# Engineering a nanobody against a diatom GrpE homolog

The target is a GrpE protein homolog from Bacillariophyta: MLDALDNFDRAFGSVEAESDFEKEVEAKYKAAYDLILETFKKLGVEQVETVGVEFDYEFHQAVMQKPSEEYEEGIVCEELAKGFKLNDQLIRAAMVVVAV

The starting nanobody, numbered sequentially along its chain, is: QVQLQESGGGLVQAGGSLRLSCTASGRTRNLLTSGWFRQAPGKDREFVAAINWYDGSTDNAGSVKGRFTISRDNAKNTVYLQMNSLKPEDTAVYYCAATYLEISPDEEMYSYWGQGTQVTVSS

The predicted pose of the binder on its target:
């Protein structure tokens, strides 16, 4: 399920639909994506907070570090993949970039 | 800002032992990895050992495996390197390093560095 959500996020971010057929296909994928997220919400699954919060290795996996003018050292400055938790128990860590 | 301070270096005879300490201060909460690198005169800096603060897992360079042990004290924000059976080849400046990333032997993955402490092993 989570791998499918990651694939949806990559597809939406990397492909610009230009024809009427491509736009219709994209809309159907977005509808499926939204249904999956809504189902998670009904089950009590929450997204891990990322950009702007203090890095927390219990909930985040840092993939990169970079200087940031906007965020202090140790603050998550970018989300690379969504994380999810259920009742404060981690399902999957968010993949993030941390300001240094 | 994160600051790292090494201590415990010095002169020791071959076969002896030293314990290095690295204490982190500043905004150090949730740094995931701390470790040690060393640089002998005229050589590139090389990985020695590292420890994961969350799960306590460690990795050691092959050249020190079985002789050096890395450990941590979360309450003191301190990482230790116990160096046993020291050899003249272990003579180097030892640097403490830290990162939010997973353990890596690649020094470029570490964002915070101490000033280093000299270890000299006489024959």
């Amino acid at each position: 399920m989570l791998d499918a959500l990651d694939n949806f996020d990559r597809a939406f971010g990397s492909v610009e639909a230009e024809s009427d057929f491509e736009k219709e296909v994209e809309a159907k994928y977005k509808a499926a994506y939204d249904l999956i997220l809504e189902t998670f919400k009904k089950l009590g699954v929450e997204q891990v907070e990322t950009v702007g919060v203090e890095f927390d290795y219990e909930f985040h996996q840092a993939v990169m570090q970079k200087p940031s003018e906007e965020y202090e050292e140790g603050i998550v400055c970018e989300e690379l993949a969504k994380g999810f938790k259920l009742n404060d128990q981690l399902i999957r860590a968010a993949m993030v970039v941390v300001a240094v | 800002q994160v600051q790292l301070q090494e201590s415990g270096g010095g002169l020791v005879q071959a076969g002896g032992s030293l314990r290095l300490s690295c204490t982190a201060s500043g905004r150090t909460r949730n740094l995931l990895t701390s470790g040690w690198f060393r640089q002998a005169p005229g050589k590139d800096r090389e990985f020695v050992a590292a420890i994961n603060w969350y799960d306590g897992s460690t990795d050691n360079a092959g050249s020190v495996k079985g002789r050096f042990t890395i450990s941590r004290d979360n309450a003191k924000n301190t990482v230790y390197l116990q160096m046993n059976s020291l050899k003249p080849e272990d003579t180097a400046v030892y640097y403490c390093a830290a990162t939010y990333l997973e353990i890596s032997p690649d020094e470029e993955m570490y964002s915070y560095w101490g000033q280093g402490t000299q270890v000299t092993v006489s024959s």

All structures and outcomes here are computed rather than measured, and real binding may differ.

## CDR3 and CDR1 at target Gln65, Val100 and Phe55

The first variant is p.Asn30Leu + p.Thr99Tyr + p.Tyr100Leu. Binder Asn30 hydrogen-bonds to the backbone of target Phe55, and binder Thr99 to target Gln65. Binder Tyr100 lies against target Phe55, Gln65, Gly74, Val98 and Val100. Predicted affinity falls far below that of the starting design, which remains the baseline, the best design so far. The model cannot place the variant reliably, and no single mutation can be blamed.

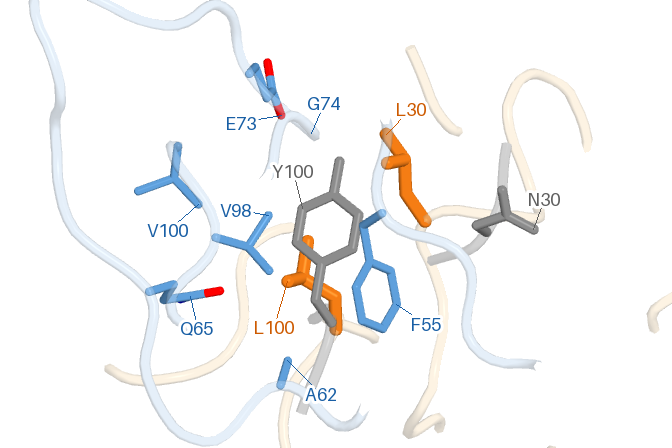
The p.Tyr100Leu and p.Asn30Leu mutations near target Phe55, Gln65 and Val98, with old side chains gray, new ones orange and target residues blue. The close-ups each come from a single predicted structure, whose polar contacts are dashed; the discussion ignores those that don't recur across predictions.

Next, p.Leu101Tyr replaces a leucine that rests along target Ala62, Val63, Met64 and Gln65. It is expected to make the nanobody a far less potent binder. No dependable binding position emerges, suggesting that this stretch accommodates leucine more readily than a long, rigid ring with a polar tip.

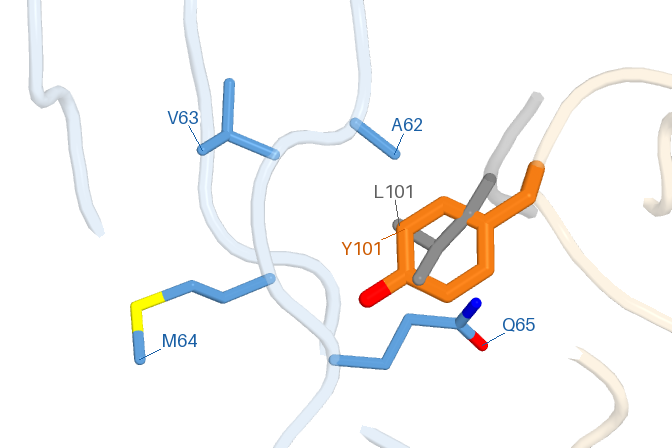
The p.Leu101Tyr mutation beside target Ala62, Val63, Met64 and Gln65.

In p.Ser111Ala, the original serine hydrogen-bonds to target Gln65 and touches target Val100. By the model's reckoning, this variant is a stronger binder, and it becomes the baseline. Alanine keeps the Val100 contact, while the backbone of binder Met109 now bonds to Gln65. A methyl group probably suits the nonpolar valine, and the new bond may compensate for the missing hydroxyl.

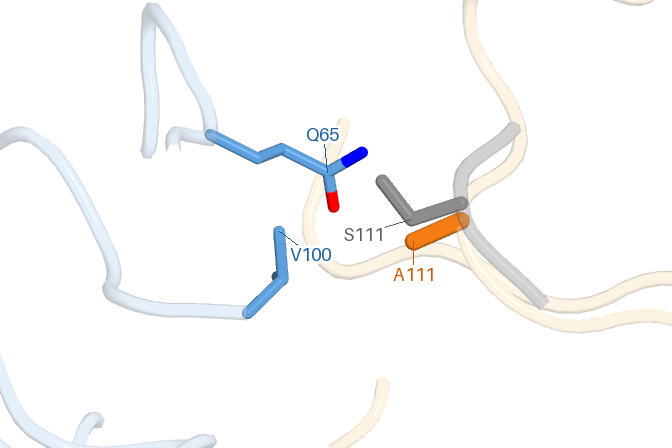
The p.Ser111Ala mutation with target Gln65 and Val100.

The mutation p.Ala111Tyr changes that same neighbor of target Val100. The variant is predicted to bind far more loosely, so alanine stays. Tyrosine still touches Val100, but binder Asn30 loses contact with target Tyr57. The bulky ring may shift the nanobody enough to disturb CDR1.

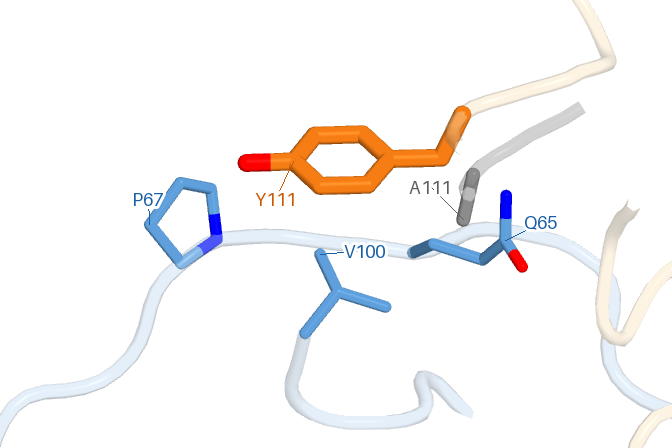
The p.Ala111Tyr mutation with target Gln65, Pro67 and Val100.

## CDR2 at target Tyr57 and Glu58

Binder Tyr54 leans on target Tyr57 and Glu58, and p.Tyr54His exchanges its ring for an imidazole. In the prediction, this variant performs better than the baseline and replaces it, carrying Ala111 along. Histidine preserves both contacts and adds a hydrogen bond to Glu58, although binder Tyr112 loses its contact with target Val100. A ring nitrogen that can donate a hydrogen bond plausibly suits this acidic neighbor.

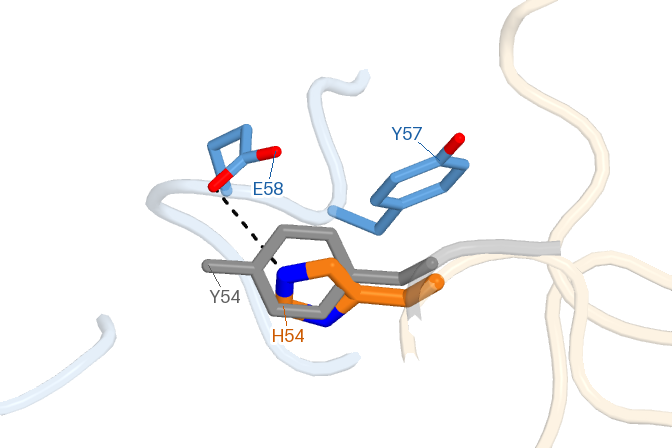
The p.Tyr54His mutation beside target Tyr57 and Glu58.

## The CDR3 center and its flanks

The mutation p.Tyr100Asn replaces the binder ring that lies against target Phe55, Gly74, Val98 and Val100, at a residue whose backbone bonds to target Gln65. Computed affinity worsens greatly, and tyrosine is retained. The variant has no reliable placement, probably because a small polar amide cannot cover this largely nonpolar patch.

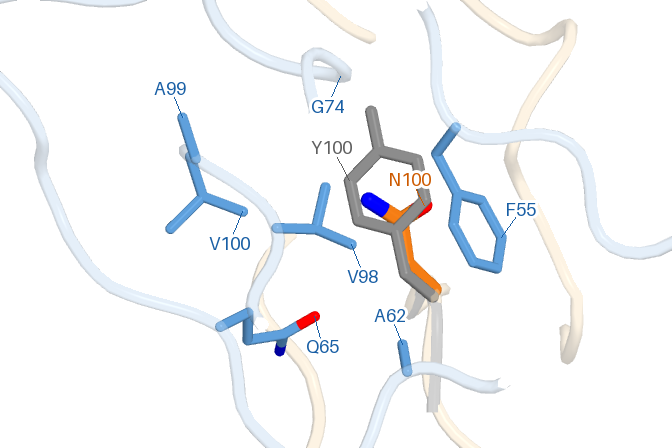
The p.Tyr100Asn mutation, overlaid on the baseline pose, near target Phe55, Gly74, Val98 and Val100.

In p.Leu31Ala + p.Tyr100Asp + p.Leu101Val, that tyrosine changes together with binder Leu31, which grazes target Tyr57, and binder Leu101, which spans target Ala62 to Gln65. The combination is predicted to leave the nanobody far less potent and is discarded. Its contacts cannot be assigned with confidence. A carboxylate on a nonpolar patch could be costly, but so could the shorter valine.

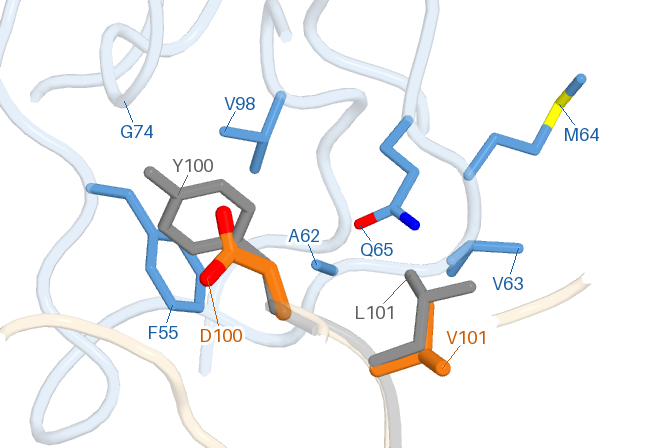
The p.Tyr100Asp and p.Leu101Val mutations, overlaid on the baseline pose, near target Phe55, Val63, Met64 and Val98.

The mutation p.Met109Glu alters a residue that bonds to target Gln65 through its backbone. The model rates the variant about as good a binder as the baseline, which keeps methionine. Glutamate makes the same bond, and a contact that needs only main-chain atoms probably explains the tolerance.

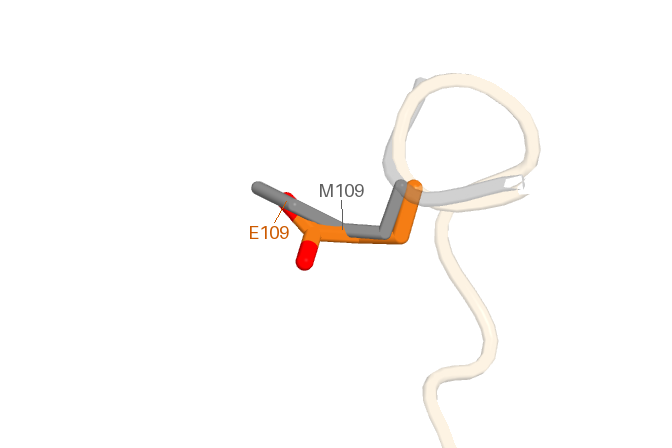
The p.Met109Glu mutation, with no target residue near enough to be drawn.

In CDR1, p.Asn30Thr replaces the asparagine that touches target Phe55 and bonds to its backbone. This variant is expected to bind about as tightly as the baseline, so asparagine remains. Threonine lacks that bond but rests against target Glu54 and Phe55, and binder Tyr100 gains a hydrogen bond to the backbone of target Gly74. The gains and the loss may roughly cancel.

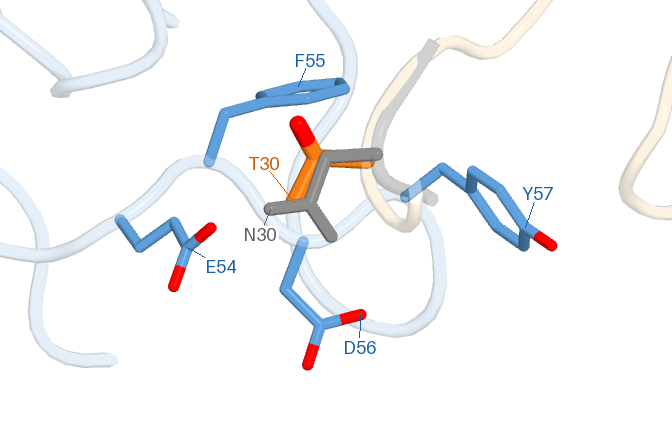
The p.Asn30Thr mutation beside target Glu54, Phe55, Asp56 and Tyr57.

The variant p.Arg29Lys + p.Thr99Val + p.Tyr100Arg changes an arginine that only brushes target Glu54 and Tyr57, the threonine bonded to target Gln65, and the tyrosine on the nonpolar patch. It performs far worse than the baseline in the model, which finds no convincing complex. Valine cannot make threonine's side-chain hydrogen bond, and arginine brings charge to the patch, so either could contribute.

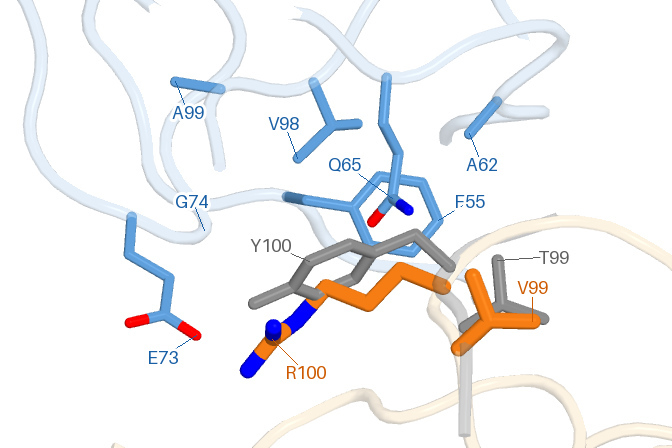
The p.Tyr100Arg and p.Thr99Val mutations near target Phe55, Gln65, Gly74 and Val98.

## The acidic edge at target Glu72 and Glu73, and neighboring contacts

Binder Arg27 forms a salt bridge with target Glu72 and bonds to the backbone of target Glu73. The variant p.Arg27Tyr + p.Thr99Glu + p.Tyr100Leu replaces it along with the threonine at target Gln65 and the tyrosine on the patch. Predicted affinity drops steeply, and the baseline stands. The binding geometry is uncertain. Removing a positive charge and adding a negative one may be unfavorable near an acidic surface, but this cannot be separated from the loss of binder Tyr100.

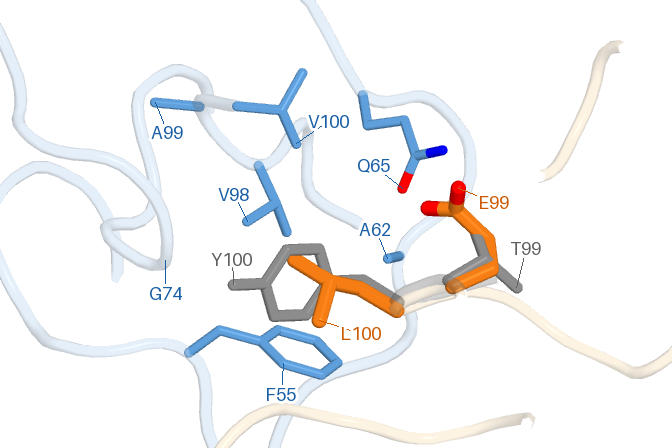
The p.Tyr100Leu and p.Thr99Glu mutations, overlaid on the baseline pose, near target Phe55, Gln65 and Val98.

The variant p.Tyr100Ser + p.Leu101Phe + p.Tyr110Trp alters the tyrosine on the patch, the leucine along target Ala62 to Gln65, and a second tyrosine that skims Gln65. These mutations are expected to render binding far weaker, and none is kept. No trustworthy complex results. Larger rings at the other positions apparently do not make up for the missing one, and may themselves fit poorly.

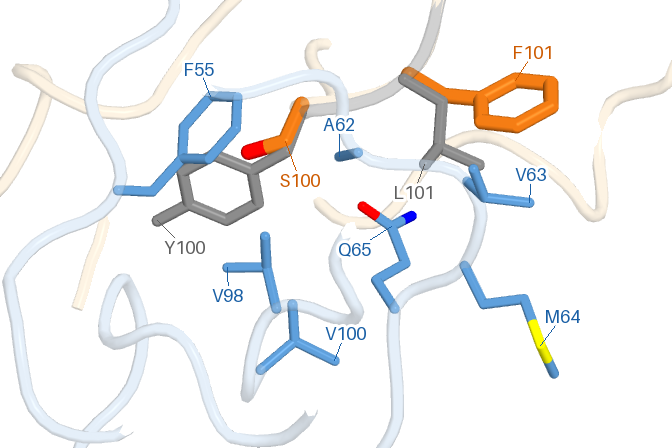
The p.Tyr100Ser and p.Leu101Phe mutations, overlaid on the baseline pose, near target Phe55, Met64, Gln65 and Val98.

In p.Leu32Arg + p.Tyr110Phe + p.Tyr112Trp, the original residues respectively rest on target Tyr57, skim target Gln65 and hydrogen-bond to target Glu73. By the model's estimate, the variant is a much weaker binder, so the baseline holds. Binder Trp112 keeps the Glu73 bond and lies against target Glu73 and Val100, while binder Phe110 stays peripheral. Binder Arg32 only grazes target Tyr57, His60 and Gln61. Elsewhere, binder Asn30 gains a bond to the Tyr57 backbone, but binder Arg27 loses its salt bridge to target Glu72. The losses in CDR1 may outweigh the gains, although no mutation is tested alone.

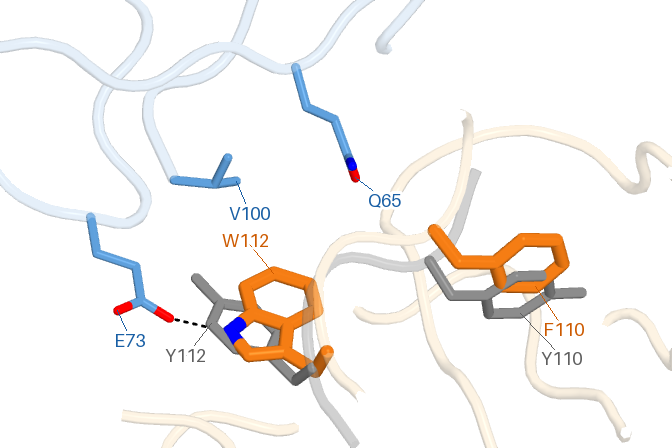
The p.Tyr112Trp and p.Tyr110Phe mutations with target Gln65, Glu73 and Val100.

## CDR3 around target Gln65 and Val98

The variant p.Thr99Gln + p.Tyr100Val + p.Leu101Ile changes consecutive residues that contact the target's Gln65, its nonpolar patch and its Ala62 to Gln65 stretch. Its modelled performance is far worse than the baseline's, and its position on the target is unresolved. Valine offers less surface than tyrosine, and adjacent beta-branched residues might also alter the loop's shape.

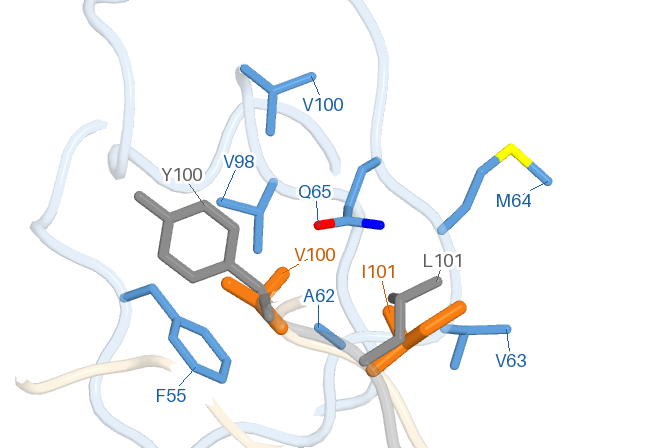
The p.Tyr100Val and p.Leu101Ile mutations near target Phe55, Val63, Met64 and Val98.

With p.Tyr100Met, only the ring facing target Phe55, Gly74, Val98 and Val100 is exchanged. Computed affinity declines sharply, and tyrosine stays. Again the model settles on no reliable arrangement. Since both polar asparagine and nonpolar methionine fare poorly, the patch probably favors the breadth and rigidity of a ring over hydrophobicity alone.

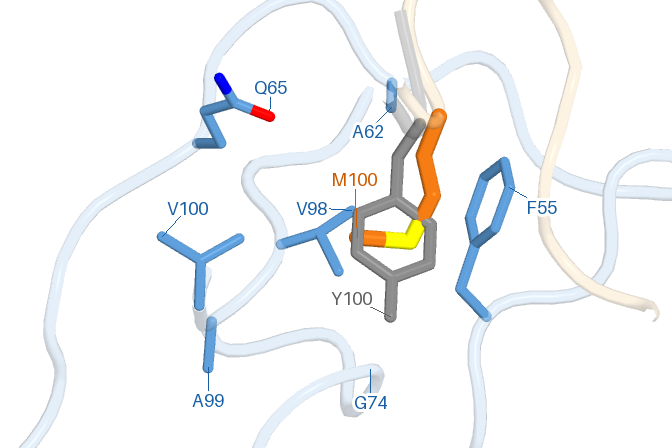
The p.Tyr100Met mutation near target Phe55, Gly74, Val98 and Val100.

The mutation p.Thr99Ile replaces only the threonine that hydrogen-bonds to target Gln65. It is predicted to make the binder far less potent and is not carried forward. Isoleucine scarcely reaches Gln65, although binder Gln1, Arg27 and Tyr100 gain contacts with target Glu73, Gly74 and Gln65, respectively. Both side chains are beta-branched, so the lost hydroxyl or the added bulk is the likely cause.

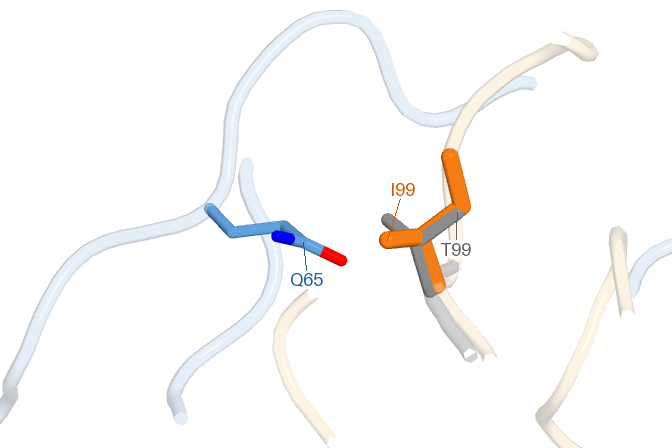
The p.Thr99Ile mutation beside target Gln65.

## CDR1 at target Phe55 and Tyr57

In p.Thr28Ser + p.Leu32Val + p.Pro105Thr, the original leucine rests on target Tyr57, while the threonine and proline make no lasting target contact. By the model's reckoning, the variant binds more strongly, and it becomes the baseline. Binder Val32 touches both target Phe55 and Tyr57, whereas binder Ser28 and Thr105 still lack steady partners. Binder Asn52 gains a hydrogen bond to Tyr57, and target Glu73 gains a bond from the backbone of binder Gln1 and contact with binder Arg27. The shorter valine may let CDR1 settle closer, but the other mutations could act through loop shape, so the credit belongs to the set.

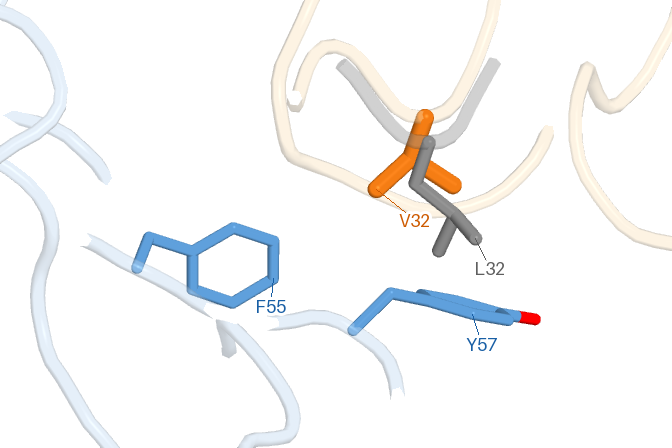
The p.Leu32Val mutation beside target Phe55 and Tyr57.

## The whole interface

The best design overall carries p.Thr28Ser + p.Leu32Val + p.Tyr54His + p.Pro105Thr + p.Ser111Ala. It is predicted to bind far better than the starting nanobody, and its interface is modelled with confidence.

Its sequence is: QVQLQESGGGLVQAGGSLRLSCTASGRSRNLVTSGWFRQAPGKDREFVAAINWHDGSTDNAGSVKGRFTISRDNAKNTVYLQMNSLKPEDTAVYYCAATYLEISTDEEMYAYWGQGTQVTVSS

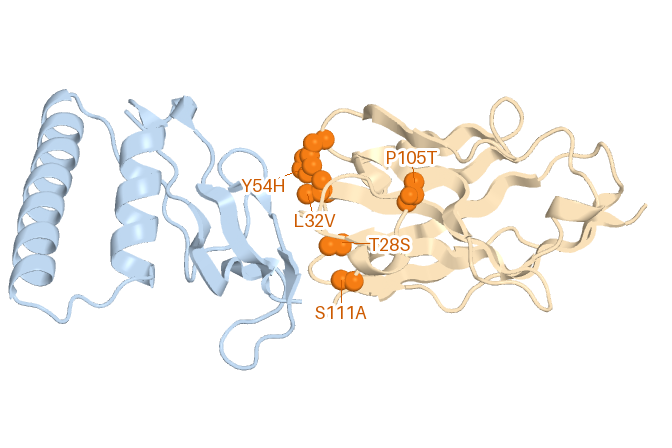
The final complex, with the target pale blue, the binder pale orange and side chains that differ from the start as orange spheres.

The predictions favor a binder anchored by CDR3. They call for a small hydrogen-bonding threonine at position 99 facing target Gln65, tyrosine at 100 covering target Phe55, Gly74, Val98 and Val100, and leucine at 101 along target Ala62 to Gln65. At binder position 111, a small nonpolar alanine suits target Val100 better than serine or tyrosine.

Around this center, the favored design keeps binder Arg27 near target Glu54 and Glu72 and a compact aliphatic residue at 32 against target Phe55 and Tyr57. Histidine is preferred to tyrosine at binder position 54, although its bond to target Glu58 is absent from the final model. Binder position 30 accepts asparagine or threonine, and 109 accepts methionine or glutamate.

The predictions argue against replacing binder Tyr100, putting isoleucine at 99, or introducing a ring as large as tyrosine at 101 or 111. Removing binder Arg27 or placing a charge at 32 also looks risky, though that evidence comes only from combined mutations.